Q: How does a small protein grip a site that mixes exposed strand backbone, greasy side chains and scattered charges? The target is a PqqD family protein from Sphingomonadales, possibly one domain of it, and the binder is a 76-residue minibinder.

Target: MKQIANDRKITKSGNHVETLVDDEIVLMHIDSGKFFSLSETSRRMWELLGEHDTLPSLVDAMAAEYEVKRGQCEAELTSVLLDLQERTLVTVS

Starting binder: NNEIFKELTPEEAIKQPPRTKIYASMALEVLEIRINAGTITREEIKEIVEFIEKLGVEKLSKKEQKKFRKFKALLN

Modelled complex:
């Protein structure tokens, strides 16, 4: 199972354009032309990436905002962030 | 949850009429970025132009339509 080390920086790659539509963020990847739609929870995570650049900080913010166990939140966020990294929408350095 | 974000293919995007203007505007913006950066081939320009045409050029603002015609003219 892939993981993200706690001290790595997670940032938006800038390989996209985005706009807010009906409380969702729509992304279009510049290089591939693929569209992505971020729902309420995913949209909030995306917004929090502008304020939080490590996994622990992001998990703390998300778990505090939603009624989820921290361990479950961490596992779900790790999966999403690795997926976004694979699609070059975030970088992990 | 398992649907943290949803990927749309061009075919799926066309089937969402309430959002086709937004998708067309975003595709036009991406086209402009890549043309200005010199990171796009003629065939890729054609693909994006055709995608915008399938979404409906008439849904773009008049300013956007003028820009679209300028970029499409690169294929002539």
């Amino acid at each position: 199972m892939k993981q993200i080390a706690n001290d790595r920086k997670i940032t938006k790659s800038g390989n996209h354009v985005e706009t807010l539509v009906d409380d969702e963020i729509v992304l279009m990847h510049i290089d591939s032309g693929k569209f992505f739609s971020l729902s309420e929870t995913s949209r909030r995570m995306w917004e929090l990436l502008g304020e939080h650049d490590t996994l622990p900080s992001l998990v703390d913010a998300m778990a505090a905002e939603y009624e989820v166990k921290r361990g479950q939140c961490e596992a779900e966020l790790t999966s999403v962030l690795l997926d976004l990294q694979e699609r070059t929408l975030v970088t992990v350095s | 949850n398992n649907e943290i974000f949803k990927e749309l293919t061009p075919e799926e995007a066309i089937k969402q009429p309430p959002r086709t203007k937004i998708y067309a505007s975003m595709a036009l913006e991406v086209l402009e970025i890549r043309i200005n950066a010199g990171t796009i081939t003629r065939e890729e320009i054609k693909e994006i132009v055709e995608f915008i045409e399938k979404l409906g050029v008439e849904k773009l603002s008049k300013k956007e339509q003028k820009k679209f015609r300028k970029f499409k003219a690169l294929l002539n």

A: It has to pair with the backbone, cover the grease and accommodate the charges. All structures and binding changes here are predictions, not measurements.

Q: What does the mutant I22V+F51Y do?

A: It comes out ahead in the prediction and becomes the baseline. In binder helix 2, the smaller Val22 still packs against target Val21, while Tyr51 in helix 3 only grazes target Phe35. Binder Pro10 gains contact with target Gly33, and binder Leu8 loses Phe35. Neither mutation can be credited alone.

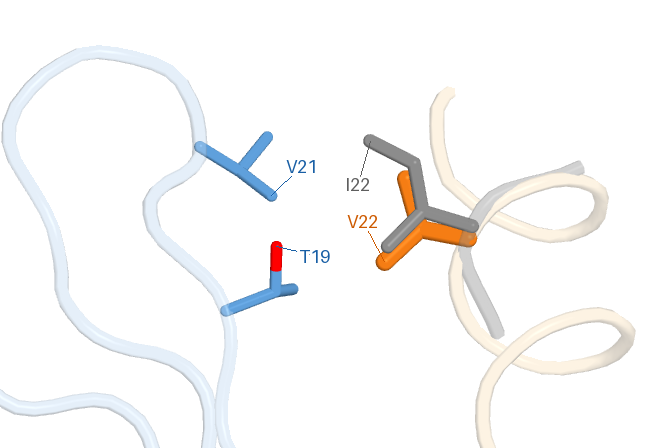
I22V near target Thr19 and Val21, with the old side chain gray, the new one orange and target residues blue. Dashes in these pictures mark polar contacts in a single prediction; the description keeps to bonds found in a majority of the models.

Q: And E7R, in the binder's strand?

A: It is predicted to be very damaging. Binder Glu7 lies against target Phe36 and forms salt bridges with target Lys34 and Arg87. With arginine, no reliable pose emerges, plausibly because positive charge now faces positive charge.

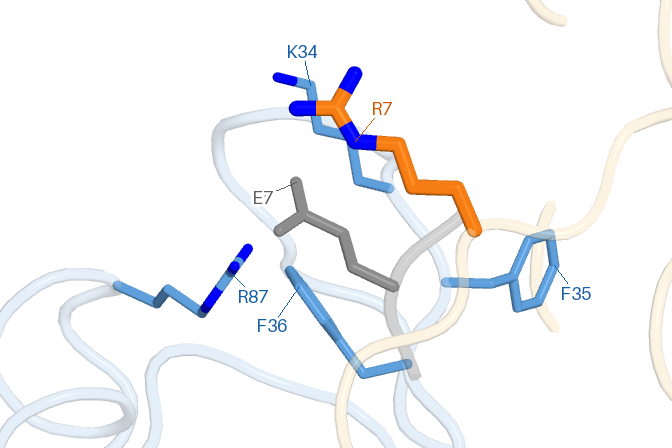
E7R with target Lys34, Phe35, Phe36 and Arg87.

Q: What about E3D?

A: The mutation is predicted to be harmless, and the baseline stays. Neither acid makes lasting contact with the target from this loop position.

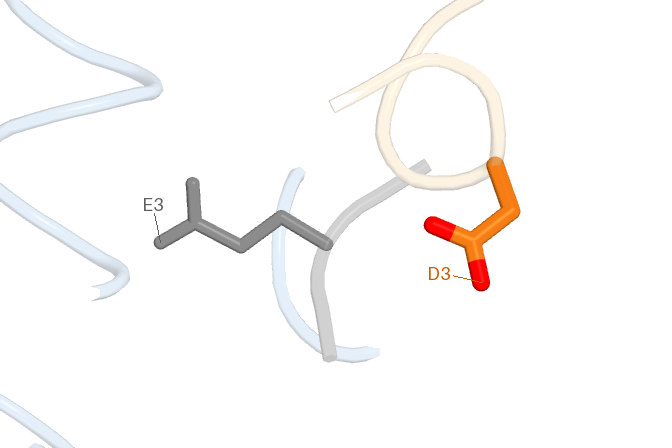
E3D, with the old binder laid onto the new pose and no target residue close enough to draw.

Q: How does its neighbor I4N fare?

A: This mutant is a better predicted binder and is carried forward. Binder Ile4 offers just a backbone hydrogen bond to target Ser42. Asn4 pairs its backbone with target Ser39 and hydrogen-bonds to Ser39 and Thr41. A small amide seems to suit these hydroxyl-bearing residues, even though binder Glu7 stops packing against target Lys34.

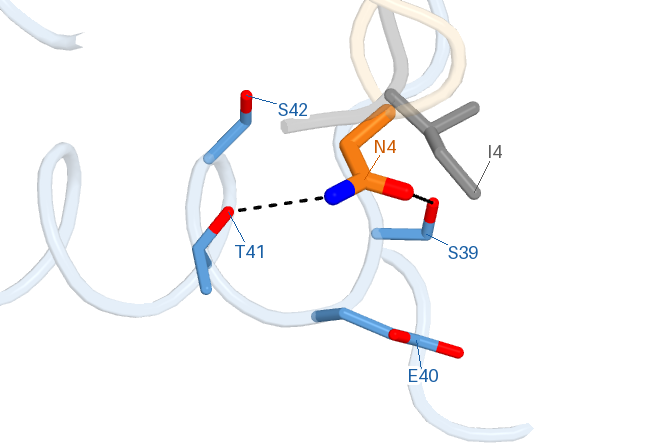
I4N with target Ser39, Glu40, Thr41 and Ser42.

Q: What happens with A73K?

A: It is predicted to be tolerated, but is not kept. In binder helix 4, neither alanine nor lysine engages the target steadily.

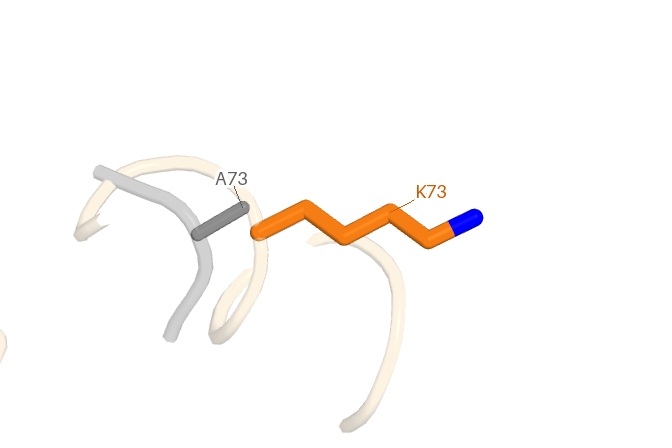
A73K, with no target residue close enough to draw.

Q: And E7K?

A: It comes out far behind in the prediction. Lysine gives up the acid that pairs with target Lys34 and Arg87 and, like arginine, leaves no trustworthy pose. Charge reversal is the likely common cause.

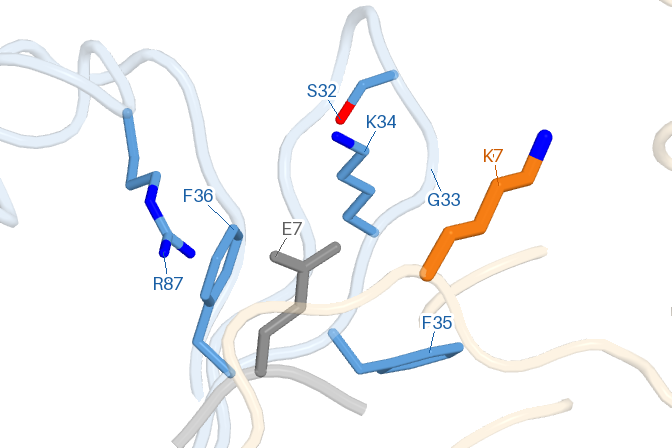
E7K, laid onto the earlier design's pose, near target Lys34, Phe36 and Arg87.

Q: What does N4Q+F5Y+R19K do?

A: This is a much poorer predicted binder, with no dependable pose. The mutations lengthen the hydrogen-bonding Asn4, add a hydroxyl to the strand's Phe5, which nestles among target Phe36, Leu38, Asp83, Leu84 and Arg87, and replace helix 2's Arg19, which pairs with target Asp22 and Glu24. Any of them could be responsible.

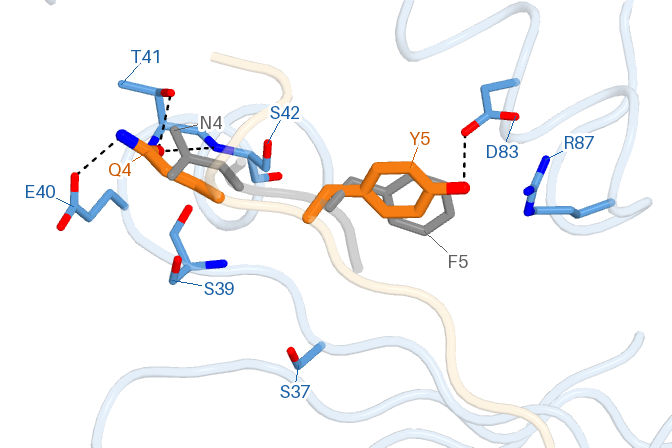
F5Y and N4Q with target Ser39, Thr41, Asp83 and Arg87.

Q: How about A13M, in binder helix 1?

A: It is predicted to be advantageous and joins the baseline. Both residues touch target Phe35, but the long, flexible methionine may cover the ring better. Binder Leu8 gains packing against target Phe36 and Ser37, and binder Arg19 against target Val21. Binder Glu7 loses its salt bridge to target Lys34, so that pairing appears dispensable.

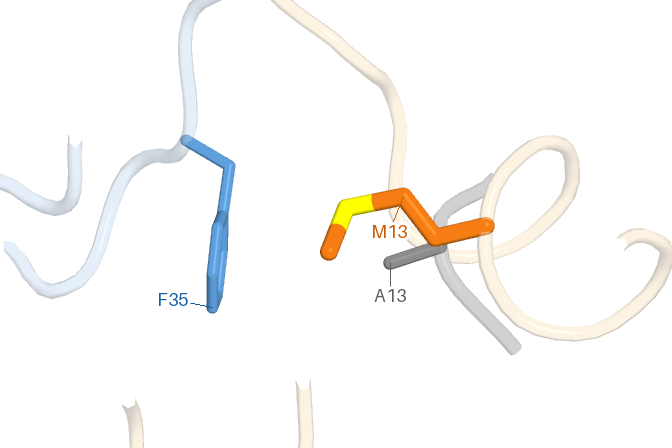
A13M beside target Phe35.

Q: And N4D+F5H?

A: The pair is predicted to be harmful. Binder Asp4 keeps the backbone pairing with target Ser39 and the bond to Thr41, but brings negative charge close to target Glu40. Binder His5 hydrogen-bonds to target Asp83 and touches Val80, while abandoning Phe36, Leu38, Leu84, Arg87 and Leu89. Repulsion, lost hydrophobic packing or both could explain the result.

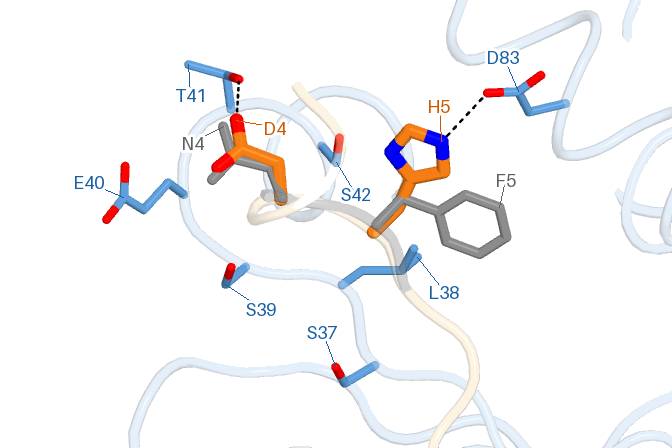
F5H and N4D with target Leu38, Ser39, Glu40, Thr41 and Asp83.

Q: What about N4L+M13F+R19M?

A: This mutant comes out far behind in the prediction. Binder Leu4 keeps its backbone bonds but has no polar side chain for target Ser39 and Thr41. Binder Phe13 still meets target Phe35, and Met19 still meets target Val21, though the salt bridges to target Asp22 and Glu24 vanish. The polar losses are plausible causes, but their shares are unknown.

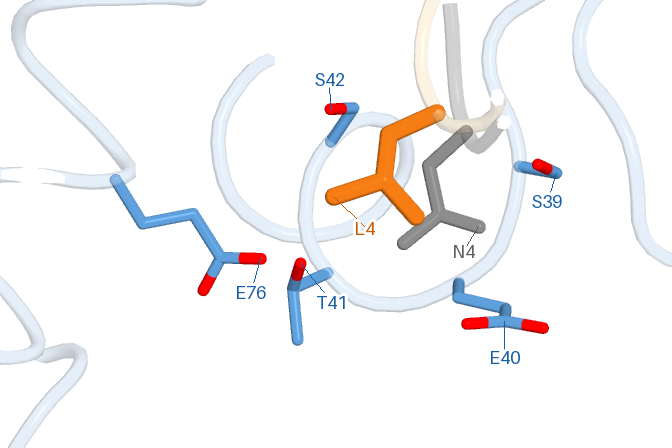
N4L with target Ser39, Glu40, Thr41, Ser42 and Glu76.

Q: What does N1Q change?

A: It comes out level in the prediction and is not retained. Neither amide at the binder's tip holds on to the target.

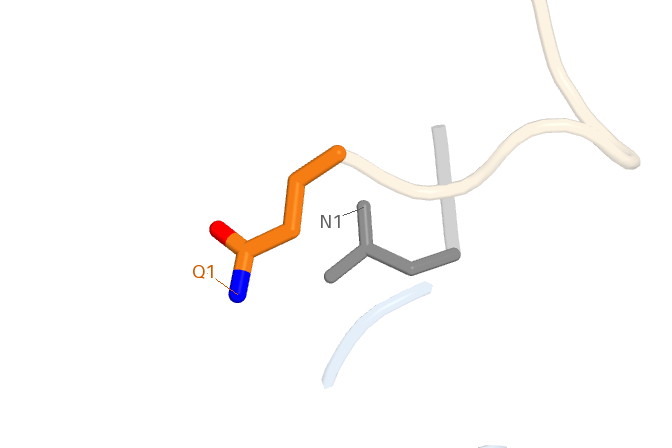
N1Q, with the old binder laid onto the new pose and no target residue close enough to draw.

Q: How does N4I+K6E fare?

A: It is a poorer predicted binder. Restoring isoleucine at binder position 4 removes the side-chain hydrogen bonds to target Ser39 and Thr41, consistent with the earlier preference for asparagine. In the strand, binder Glu6 keeps lysine's backbone pairing with target Ser37, though its reversed charge might also matter.

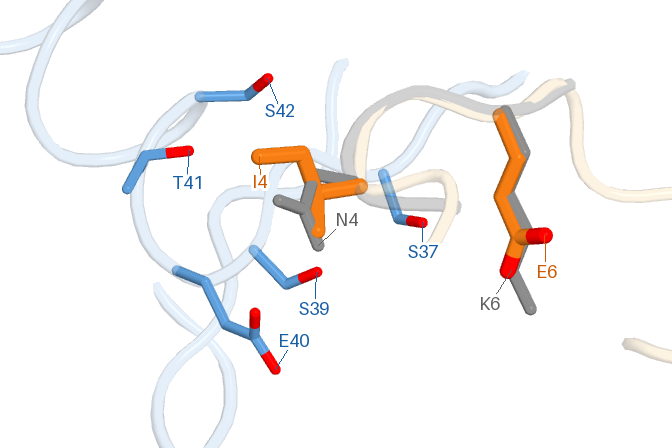
N4I and K6E with target Ser37, Ser39, Glu40, Thr41 and Ser42.

Q: And P17K+T20H+Y51F?

A: Together they are predicted to be helpful, making this mutant the baseline. Binder positions 17 and 20, in helix 2, have no stable target contact before or after. Position 51 returns to phenylalanine and continues to pack against target Phe35. The contacts do not explain the gain.

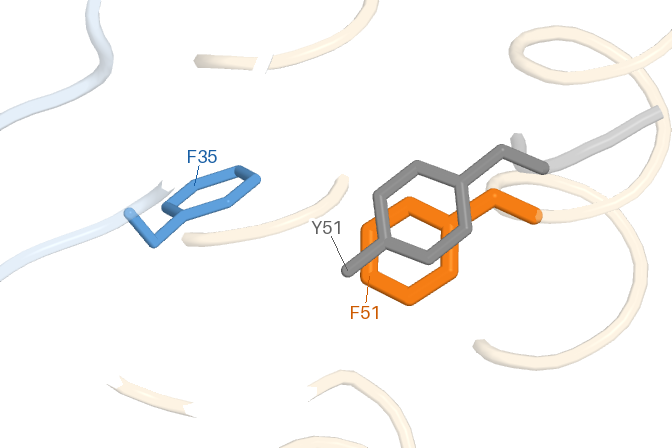
Y51F beside target Phe35.

Q: What about E3D+K6Y?

A: The combination is predicted to be tolerated, leaving the baseline unchanged. Binder residue 3 only brushes target Ser39 either way. Binder Tyr6 preserves the backbone bond to target Ser37 and adds packing there, with no evident benefit. Backbone pairing may be this position's main job.

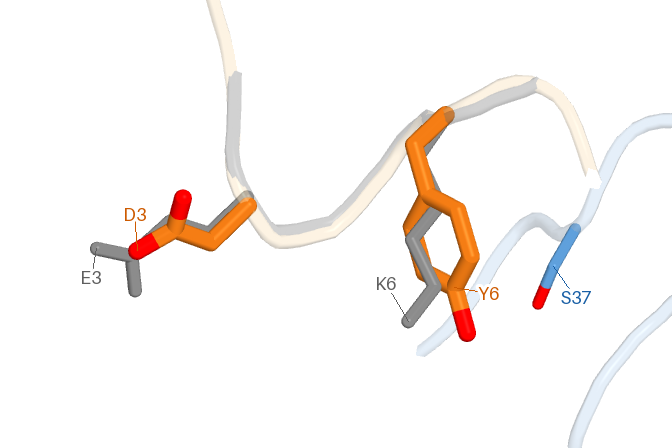
K6Y and E3D with target Ser37.

Q: What happens with M26W, in binder helix 2?

A: It is predicted to be severely harmful. Binder Met26 lies across target Val17, Glu18, Thr19, Val26, Leu27, Met28 and Phe35. Tryptophan reaches the same residues, but binder Ala27, Val30 and Arg34 lose their contacts with target Met28, Val17 and Ile30, respectively. The bulky, rigid ring probably props the helix away from the target.

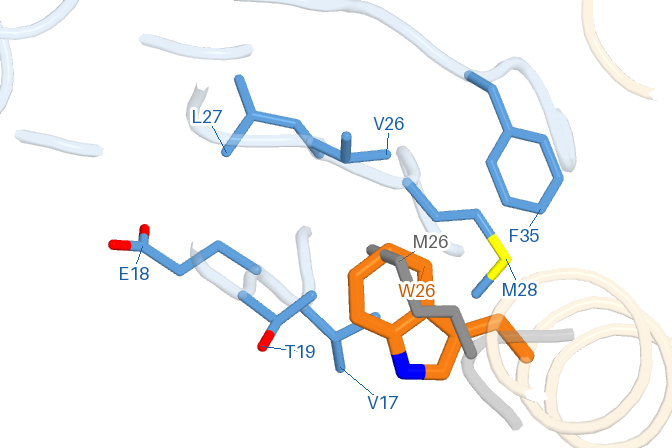
M26W with target Val17, Thr19, Val26, Met28 and Phe35.

Q: And N4W+K6R?

A: This mutant comes out behind in the prediction. Binder Trp4 packs against target Thr41, Ser42, Glu76, Leu77 and Val80, but gives up the hydrogen bonds to Ser39 and Thr41, including the backbone pairing. Binder Arg6 still pairs with target Ser37. The added packing may not repay the lost bonds, although the two mutations cannot be separated.

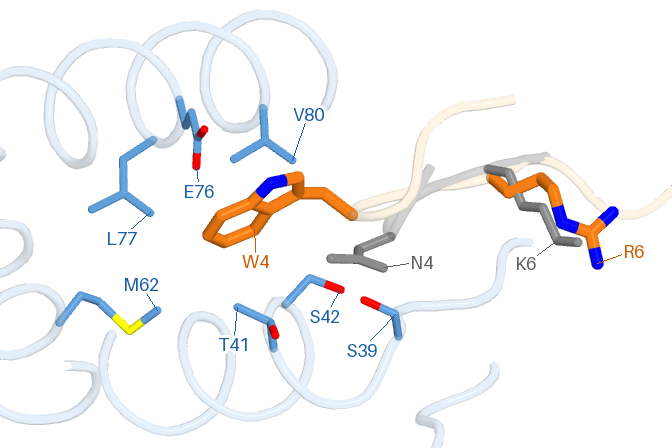
N4W and K6R with target Ser39, Thr41, Ser42, Glu76, Leu77 and Val80.

Q: Which design is best overall?

A: The one carrying I4N+A13M+P17K+T20H+I22V. It is a far better predicted binder than the start, and its interface is modelled with confidence.

Final binder: NNENFKELTPEEMIKQKPRHKVYASMALEVLEIRINAGTITREEIKEIVEFIEKLGVEKLSKKEQKKFRKFKALLN

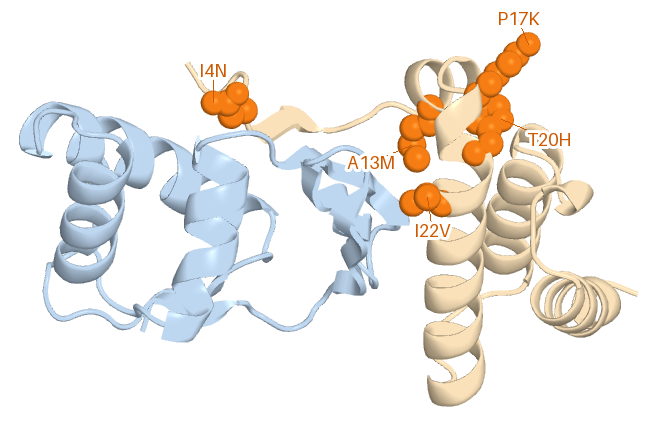
The final complex, with the target pale blue, the binder pale orange and side chains that differ from the start as orange spheres.

Q: So what does this target want from a binder?

A: The predictions favor a strand whose backbone, at binder positions 4, 6 and 8, pairs with target Ser39, Ser37 and Phe35. Along it, they favor asparagine at 4 for the target's hydroxyls and glutamate at 7 facing target Arg87. They also favor methionine at 13 against target Phe35, and flexible methionine at 26, letting helix 2 lie along the target's hydrophobic strands.

Phenylalanine at 5, near target Leu38 and Leu84, and arginine at 19, near target Asp22 and Glu24, look worth keeping, though they change only alongside other mutations. Binder positions 1, 3 and 73 accept the substitutions tried. The predictions argue against positive charge at 7, tryptophan at 26, and trading the hydrogen bonds at 4 for greasy bulk.